Mutating a minibinder against a Listeria pentapeptide repeat protein

The target, a pentapeptide repeat-containing protein from Listeria or possibly one domain of it: MKQEELDIILENHGKWLRNEGGEKADLSNADLKNTNLRFANLRLADLRFADLSNANLSIADLSYANLSWVNWQHVEGLTVICVQVDTTRKNNQITYIKELDIWITGCFQGTLDELKASVEQTHKDNEKLRKRYYRVIDFILKEVAEE

The starting 85-residue minibinder: SSNLSLEEVKEKVKELLKKLKDMIKDPENAKAVKKFAKSPYHKRLFDAIKELLKKAGDDKEKFIFIVQLIETLIDGLKRADDYGV

In silico complex, binder last:
């Protein structure tokens, strides 16, 4: 997507957020590679399956945004840690975003406590898989602590 | 796509709340509702709506945010994604 096209979508989204007309940004499946999103107000935006590789998200507002299946590779302005590991899905990703304090895997998006509860509930009969989730969580937390 | 008054926004909240309640109670959506209950993201939106409704008074901006949250919940319910890990 061209930066000019993105800027129009963001302007309309801003109007929607302020009750000034416009419409909510639907950036699902959007090609946002190498785009400038600094200071962007993406509150409540739909970013499912967006490609944010090499995008700059410094000081962007992503509160309540849907971030399922986003490609974060080489993103700037956020501390993102992704681990690719086999779960019930081959080569699944478990992602943590420090500035938002959220964990994302598949369509799950939540806090650490919510992630642990989901692991226990969903995989109560699979101790090997639960241990794998906890090893990944521990690795990510240690990496964030060293940032 | 115009600036809504406080009264118009309050009416839109009532309409959207009714739509959301009707969708949740509709047996055709039973599978989607069960999946939705596993989504901490959508639970957080529900909790925000409940808190804002308790505290909104005549604060137009809080009612605008309630509208936005309900519309986001309705969109999520239509998709019926698998939210468990």
């Amino acid at each position: 997507m061209k930066q000019e096209e993105l800027d129009i979508i963001l302007e309309n989204h801003g109007k929607w957020l302020r009750n000034e007309g416009g419409e909510k940004a639907d950036l699902s499946n959007a090609d946002l590679k190498n785009t400038n999103l600094r200071f962007a107000n993406l509150r409540l935006a739909d970013l499912r399956f967006a490609d944010l590789s090499n995008a700059n998200l410094s000081i962007a507002d992503l509160s309540y945004a849907n971030l399922s299946w986003v490609n974060w590779q080489h993103v700037e302005g956020l501390t993102v840690i992704c681990v690719q590991v086999d779960t019930t899905r081959k080569n699944n990703q478990i992602t943590y975003i420090k500035e938002l304090d959220i964990w994302i895997t598949g369509c799950f998006q939540g806090t650490l406590d919510e992630l642990k509860a989901s692991v226990e509930q969903t995989h109560k009969d699979n101790e090997k898989l639960r241990k794998r989730y906890y090893r990944v969580i521990d690795f990510i937390l240690k990496e964030v602590a060293e940032e | 796509s115009s600036n809504l008054s406080l009264e118009e926004v309050k009416e839109k909240v009532k309409e959207l709340l009714k739509k959301l309640k009707d969708m949740i109670k509709d047996p055709e959506n039973a599978k989607a509702v069960k999946k939705f209950a596993k989504s901490p993201y959508h639970k957080r939106l529900f909790d925000a709506i409940k808190e804002l409704l308790k505290k909104a008074g005549d604060d137009k901006e809080k009612f605008i945010f309630i509208v936005q949250l309900i519309e986001t919940l309705i969109d999520g319910l239509k998709r019926a994604d698998d939210y468990g890990v």

The site on the target runs from a helix bearing W16 and L17, across loops carrying R43, L44, R48 and Y64–N66, to a strand and helix around F108, Q109 and E114. The binder meets it mainly with helices 3 and 4 and its C-terminal tail. All structures and mutational effects here come from computational prediction, not measurement. Each trial mutates the template, the best binder so far.

1. L4M/P40I/Y41P/F65M replaces L4, which grazes target N19; P40, on target F108 and E114; Y41, which lies along target Y64–N66 and shares a backbone hydrogen bond with Q109; and F65, on target R43, L44 and Y64. Predicted affinity falls steeply, and no reliable pose emerges. Proline lacks a backbone NH and may distort helix 3, though all four mutations remain suspect.

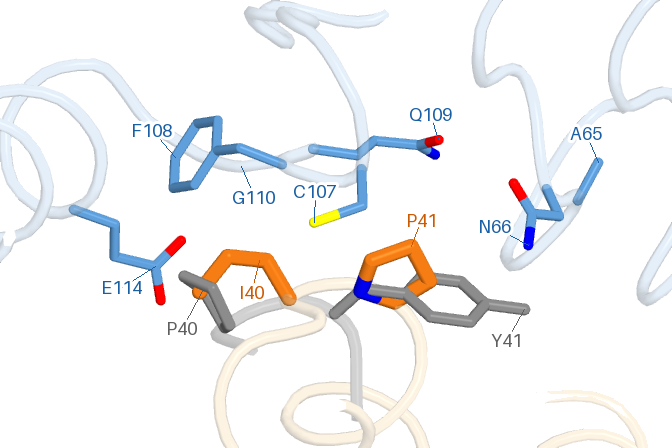
Y41P and P40I near target N66, F108 and Q109, with old side chains gray, new ones orange and target residues blue. Dashes in these pictures mark polar contacts in a single prediction; a bond that most other predictions lack is treated as absent in the text.

2. E71K/D81E/G84T alters binder residues that brush target W16, rest on C107 and skim S118 and T122, respectively. Predicted binding is improved, and this becomes the template. K71 makes no lasting contact and T84 remains peripheral, but E81 forms a salt bridge with target R48, plausibly through its longer reach. Binder Q68 also gains a hydrogen bond to target W16.

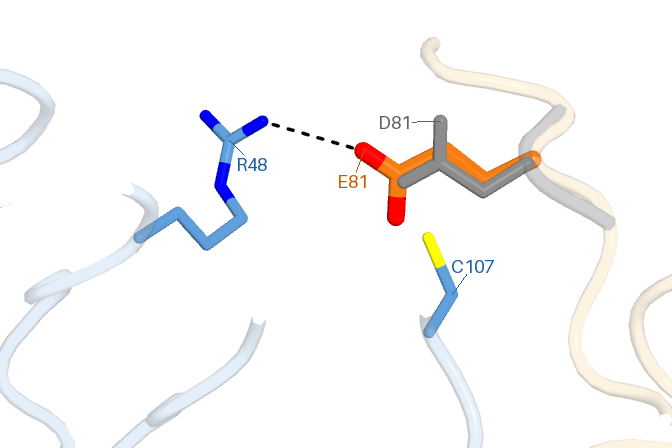
D81E with target R48 and C107.

3. Y41H/L69Y/V85H changes Y41, along with L69, which touches target L44, and the terminal V85, nestled among target T105, F108, S118, V119 and Y133. By the model, the variant is far less likely to bind, and its placement is uncertain. Histidine may be too large and polar for the valine's pocket.

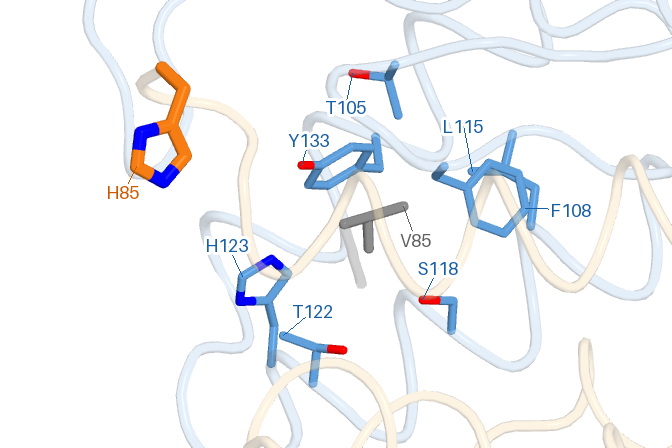
V85H, laid onto the template's pose, among target T105, F108, S118 and Y133.

4. P40T/Y41N/Y83M replaces the helix 3 pair beside target F108 and Y64, plus Y83, which leans on target C107. Predicted affinity decreases sharply. T40 hydrogen-bonds to the target backbone at C107 and Q109, but N41 only skims its neighbours and M83 disengages. The new polar bonds seem a poor exchange for the lost packing.

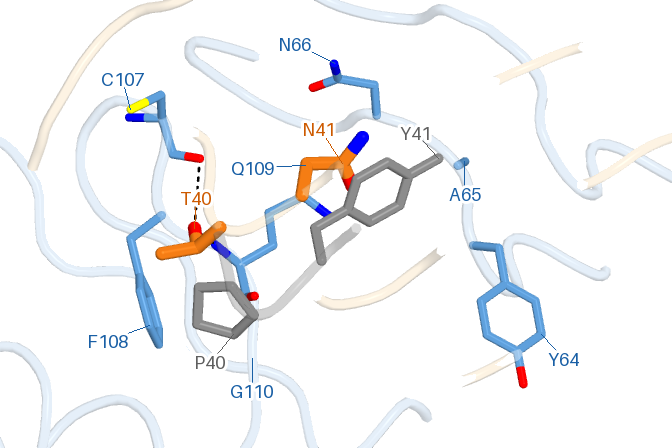
Y41N and P40T near target Y64, C107, F108 and Q109.

5. S1Q/A48E/F65M/D82S affects binder residues lying on target E20, on Y64, across R43, L44 and Y64, and loosely by C107, in that order. Predicted binding is reduced. Binder E48 and S82 hydrogen-bond to target Y64 and R48, but M65 retains only target R43, and Y41 parts from target Q109. These losses probably outweigh the gains.

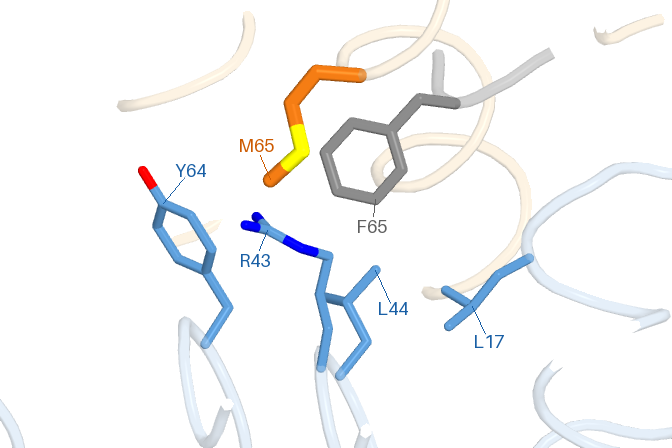
F65M with target R43, L44 and Y64.

6. S1Q/Y41V/F65H/E81I repeats the first of those mutations, replaces both aromatics that touch target Y64, and removes the acid paired with target R48. The combination is predicted to diminish binding severely. The model cannot place the binder with confidence; valine, short and unfavourable in helices, is one possible cause.

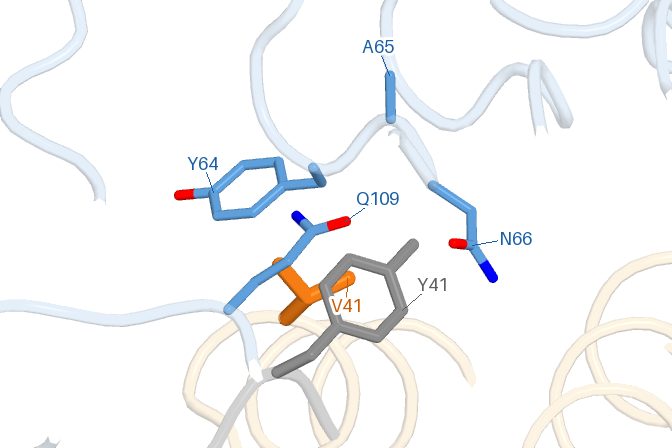
Y41V with target Y64, A65, N66 and Q109.

7. Y41R/L45V/Q68M changes two residues against target Y64, and Q68, which hydrogen-bonds to target W16. Predicted affinity drops a long way. R41 keeps the hydrogen bonds to the target backbone but no longer packs on Y64, while V45 still does. M68 touches target W16 without hydrogen bonding. Poorer cover of Y64 may contribute, although the contacts hardly explain so large a drop.

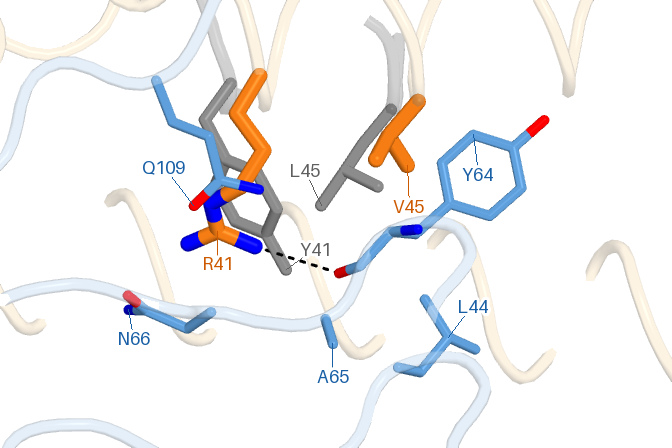
Y41R and L45V near target L44, Y64 and Q109.

8. P40G/I64K/F65V/Q68L removes the proline on target F108 and alters the face of helix 4 that meets target W16, R18, N19, R43 and L44. The model rates this variant less likely to bind. The pose shifts: L68 lies on target W16, L17 and L44, but G40 and V65 scarcely reach the target, K64 makes no steady contact, and the tail leaves target C107. Smaller side chains may seat the helices less well.

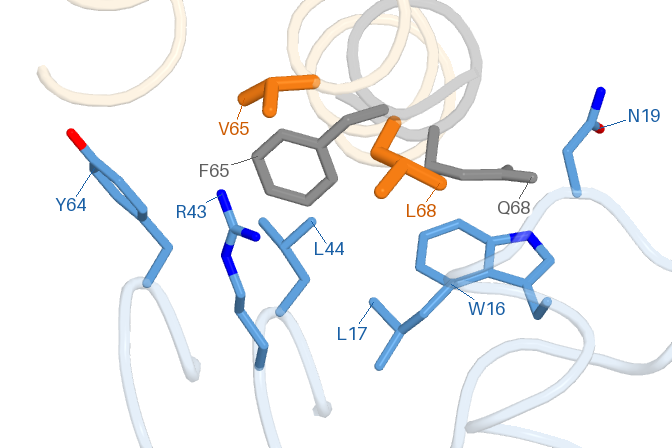
Q68L and F65V near target W16, L17, R43 and L44.

9. A48L/Q68Y/D82P/Y83A enlarges the binder residues facing target Y64 and W16 and changes two tail residues by target C107. Predicted binding is greatly reduced, with no trustworthy pose. Crowding at the helices and a reshaped tail are both plausible causes.

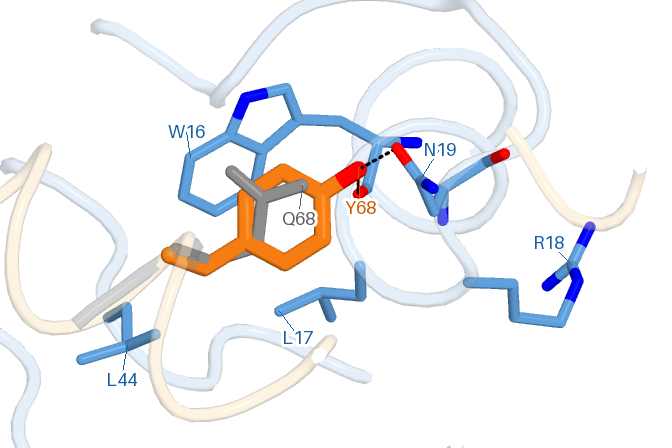
Q68Y with target W16, L17, N19 and L44.

10. I64L/E81R/Y83D/V85A alters the contact with target R18 and N19, and the tail's contacts with target R48, C107 and the F108 pocket. Predicted affinity falls heavily. All three new tail residues lose hold of the target, and binder Y41 leaves target Q109. Target R48 probably repels the arginine, and alanine may be too small for the pocket.

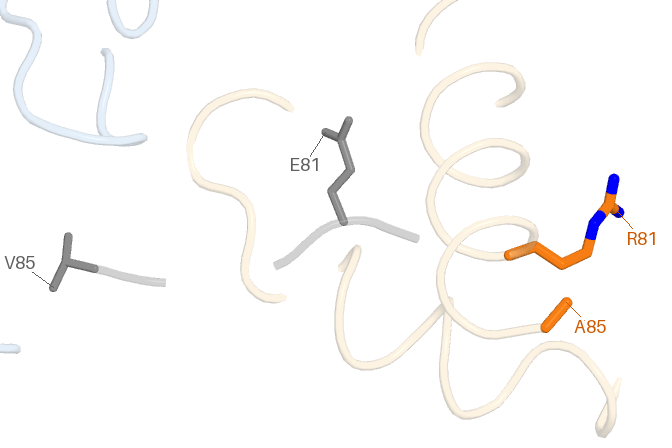
V85A and E81R, with the template laid onto the new pose and no target residue close enough to draw.

11. S39N/Y41R/F65Y changes S39, which has no stable contact, and the two aromatics on target Y64. This variant is much less likely to bind, by the model. N39 grazes target C107, R41 loses target Q109, and Y65 touches only target R43. Neither R41 nor Y65 packs on target Y64, a likely cost.

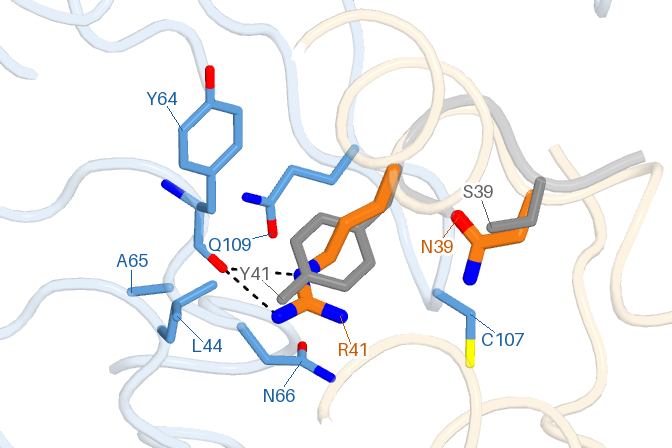
Y41R and S39N near target Y64, N66, C107 and Q109.

12. P40A/Y41R/F65Y repeats both aromatic replacements, this time also changing the proline on target F108 and E114. Predicted affinity decreases, though less than in trial 11. A40 preserves the proline's contacts and R41 holds target Q109, which may soften the loss, but packing on target Y64 is again depleted.

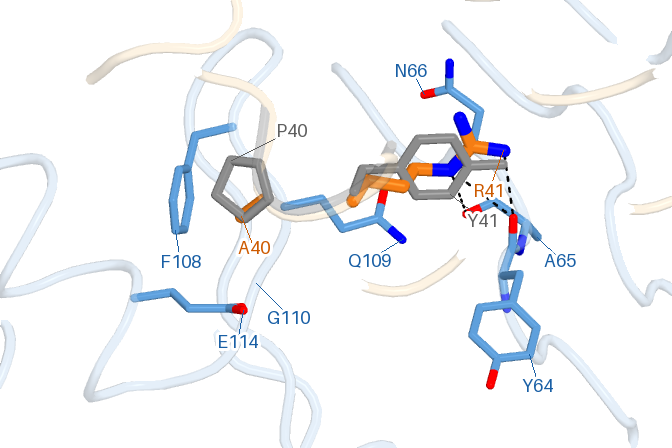
Y41R and P40A near target Y64, F108, Q109 and E114.

13. K35N/Y41L/Q68A/K71E replaces two lysines without steady contacts, the tyrosine on target Y64 and the glutamine bonded to target W16. Together these are predicted to boost binding, and the variant becomes the template. L41 packs on target Y64, N66 and Q109 and keeps the Q109 backbone bond, so a helix-friendly hydrophobic residue appears sufficient here. A68 rests on target W16 while the restored E71 hydrogen-bonds to it, and binder K12 bonds to target N19. No mutation can be credited alone.

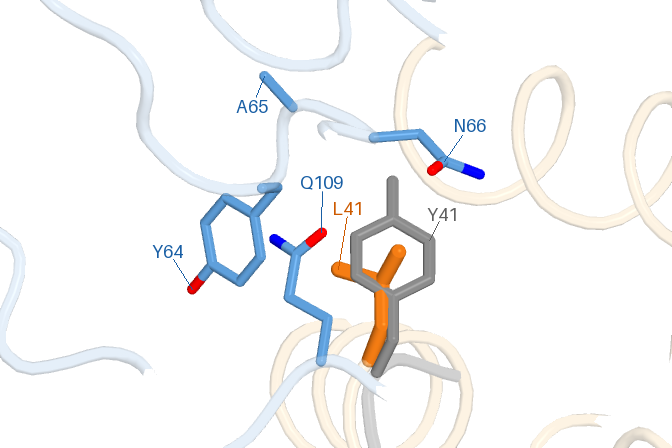
Y41L with target Y64, A65, N66 and Q109.

14. L4I/P40V/Y83E changes residues near target N19, on F108 and E114, and on C107. Predicted binding is markedly reduced. Each replacement keeps those contacts, leaving the size of the effect unexplained, although binder L41 stops packing on target Q109 and binder R44 on target Y64. Proline may help set the start of helix 3.

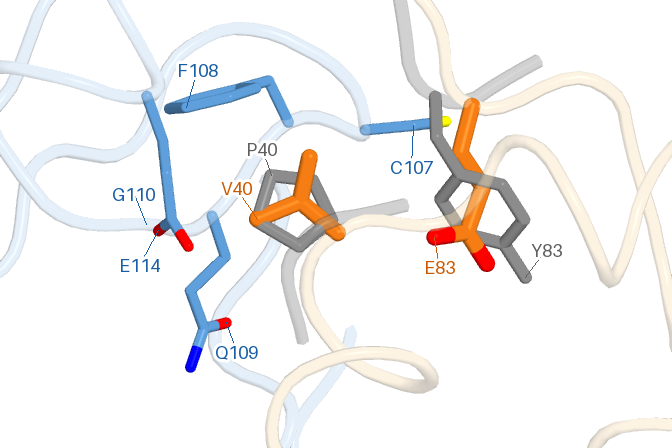
P40V and Y83E near target C107, F108 and E114.

15. R44K/A48S/E71G/T84V alters the salt bridge to target E114, the hydrogen bond to W16, and light contacts with Y64, S118 and T122. Predicted affinity falls substantially. Binder S48 hydrogen-bonds to target Y64, but K44 forms no salt bridge, and G71 and V84 make no lasting contact. The lost polar links probably matter, and glycine may loosen helix 4.

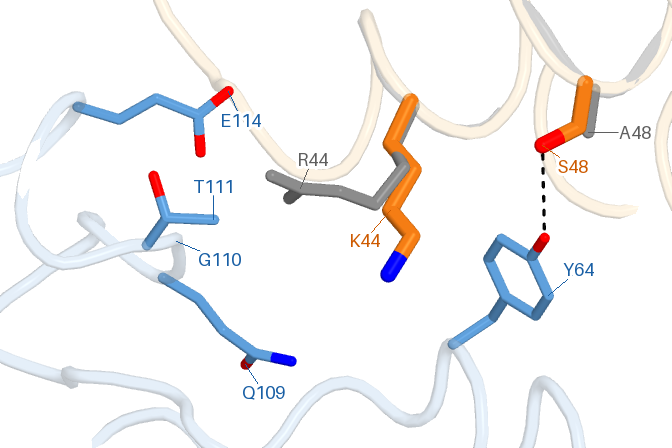
R44K and A48S near target Y64, Q109 and E114.

16. L45I/F65E/E81D changes the leucine on target Y64, the phenylalanine over target R43, L44 and Y64, and the glutamate paired with target R48. Predicted affinity rises, giving a new template. E65 forms a salt bridge with target R43, and I45 now touches target L44 as well as Y64, perhaps replacing the ring's packing. D81 keeps only target C107, so the R48 bridge seems dispensable.

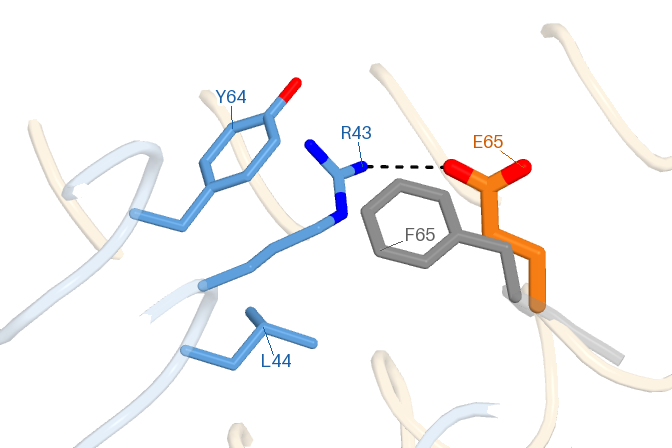
F65E with target R43, L44 and Y64.

17. K25E/L52N/L69M changes two residues with no steady target contact and the leucine on target L44. Predicted binding is essentially unchanged, and the template stands. M69 adds a contact with target Y64 to no evident benefit.

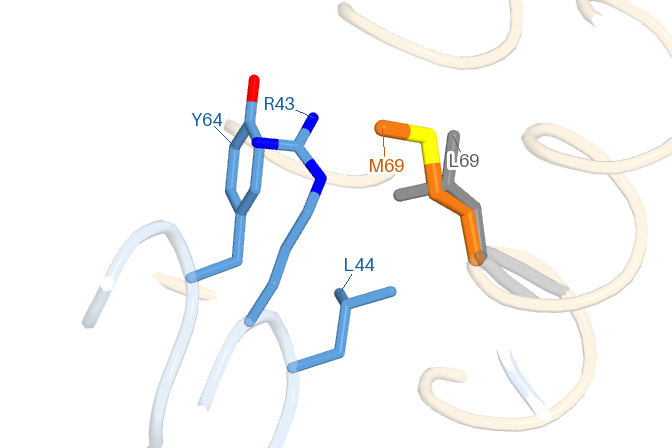
L69M with target R43, L44 and Y64.

The best design overall is that of trial 16: SSNLSLEEVKEKVKELLKKLKDMIKDPENAKAVKNFAKSPLHKRIFDAIKELLKKAGDDKEKFIEIVALIETLIDGLKRADDYTV

It carries K35N/Y41L/L45I/F65E/Q68A/G84T, with binder positions 71 and 81 back at their starting residues. The model is confident of its interface and finds it far more likely to bind than the starting design.

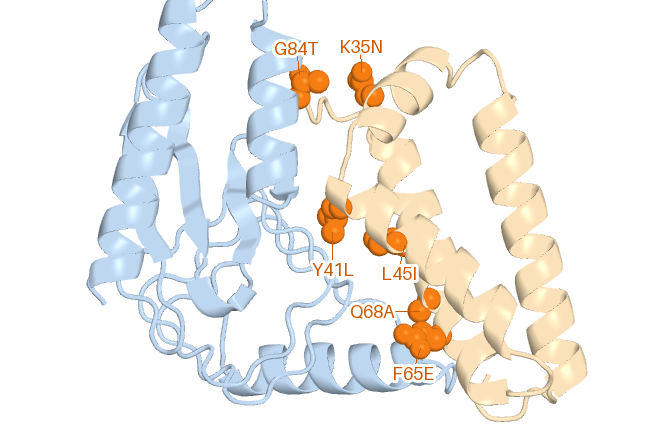
The final complex, with the target pale blue, the binder pale orange and side chains that differ from the start as orange spheres.

On this target, the predictions favor a hydrophobic centre flanked by complementary charges, though mutations made in groups leave individual roles inferred. Binder position 41 suits leucine or tyrosine, packed on target Y64 with its backbone bonded to Q109, and positions 45 and 69 suit aliphatic residues against target L44. Binder P40 and Y83 sit on target F108 and C107, and V85 fills the pocket by target V119 and Y133; every variant replacing one of these three has lower predicted affinity. Around the centre, the model favors binder R44 opposite target E114, E65 opposite target R43, either acid at 81, and a small residue at 68 with E71 beside target W16. It argues against proline, valine or small polar residues at binder position 41, arginine at 41 or 81, a bulky ring at 68, and hydrogen bonds gained at the expense of central packing.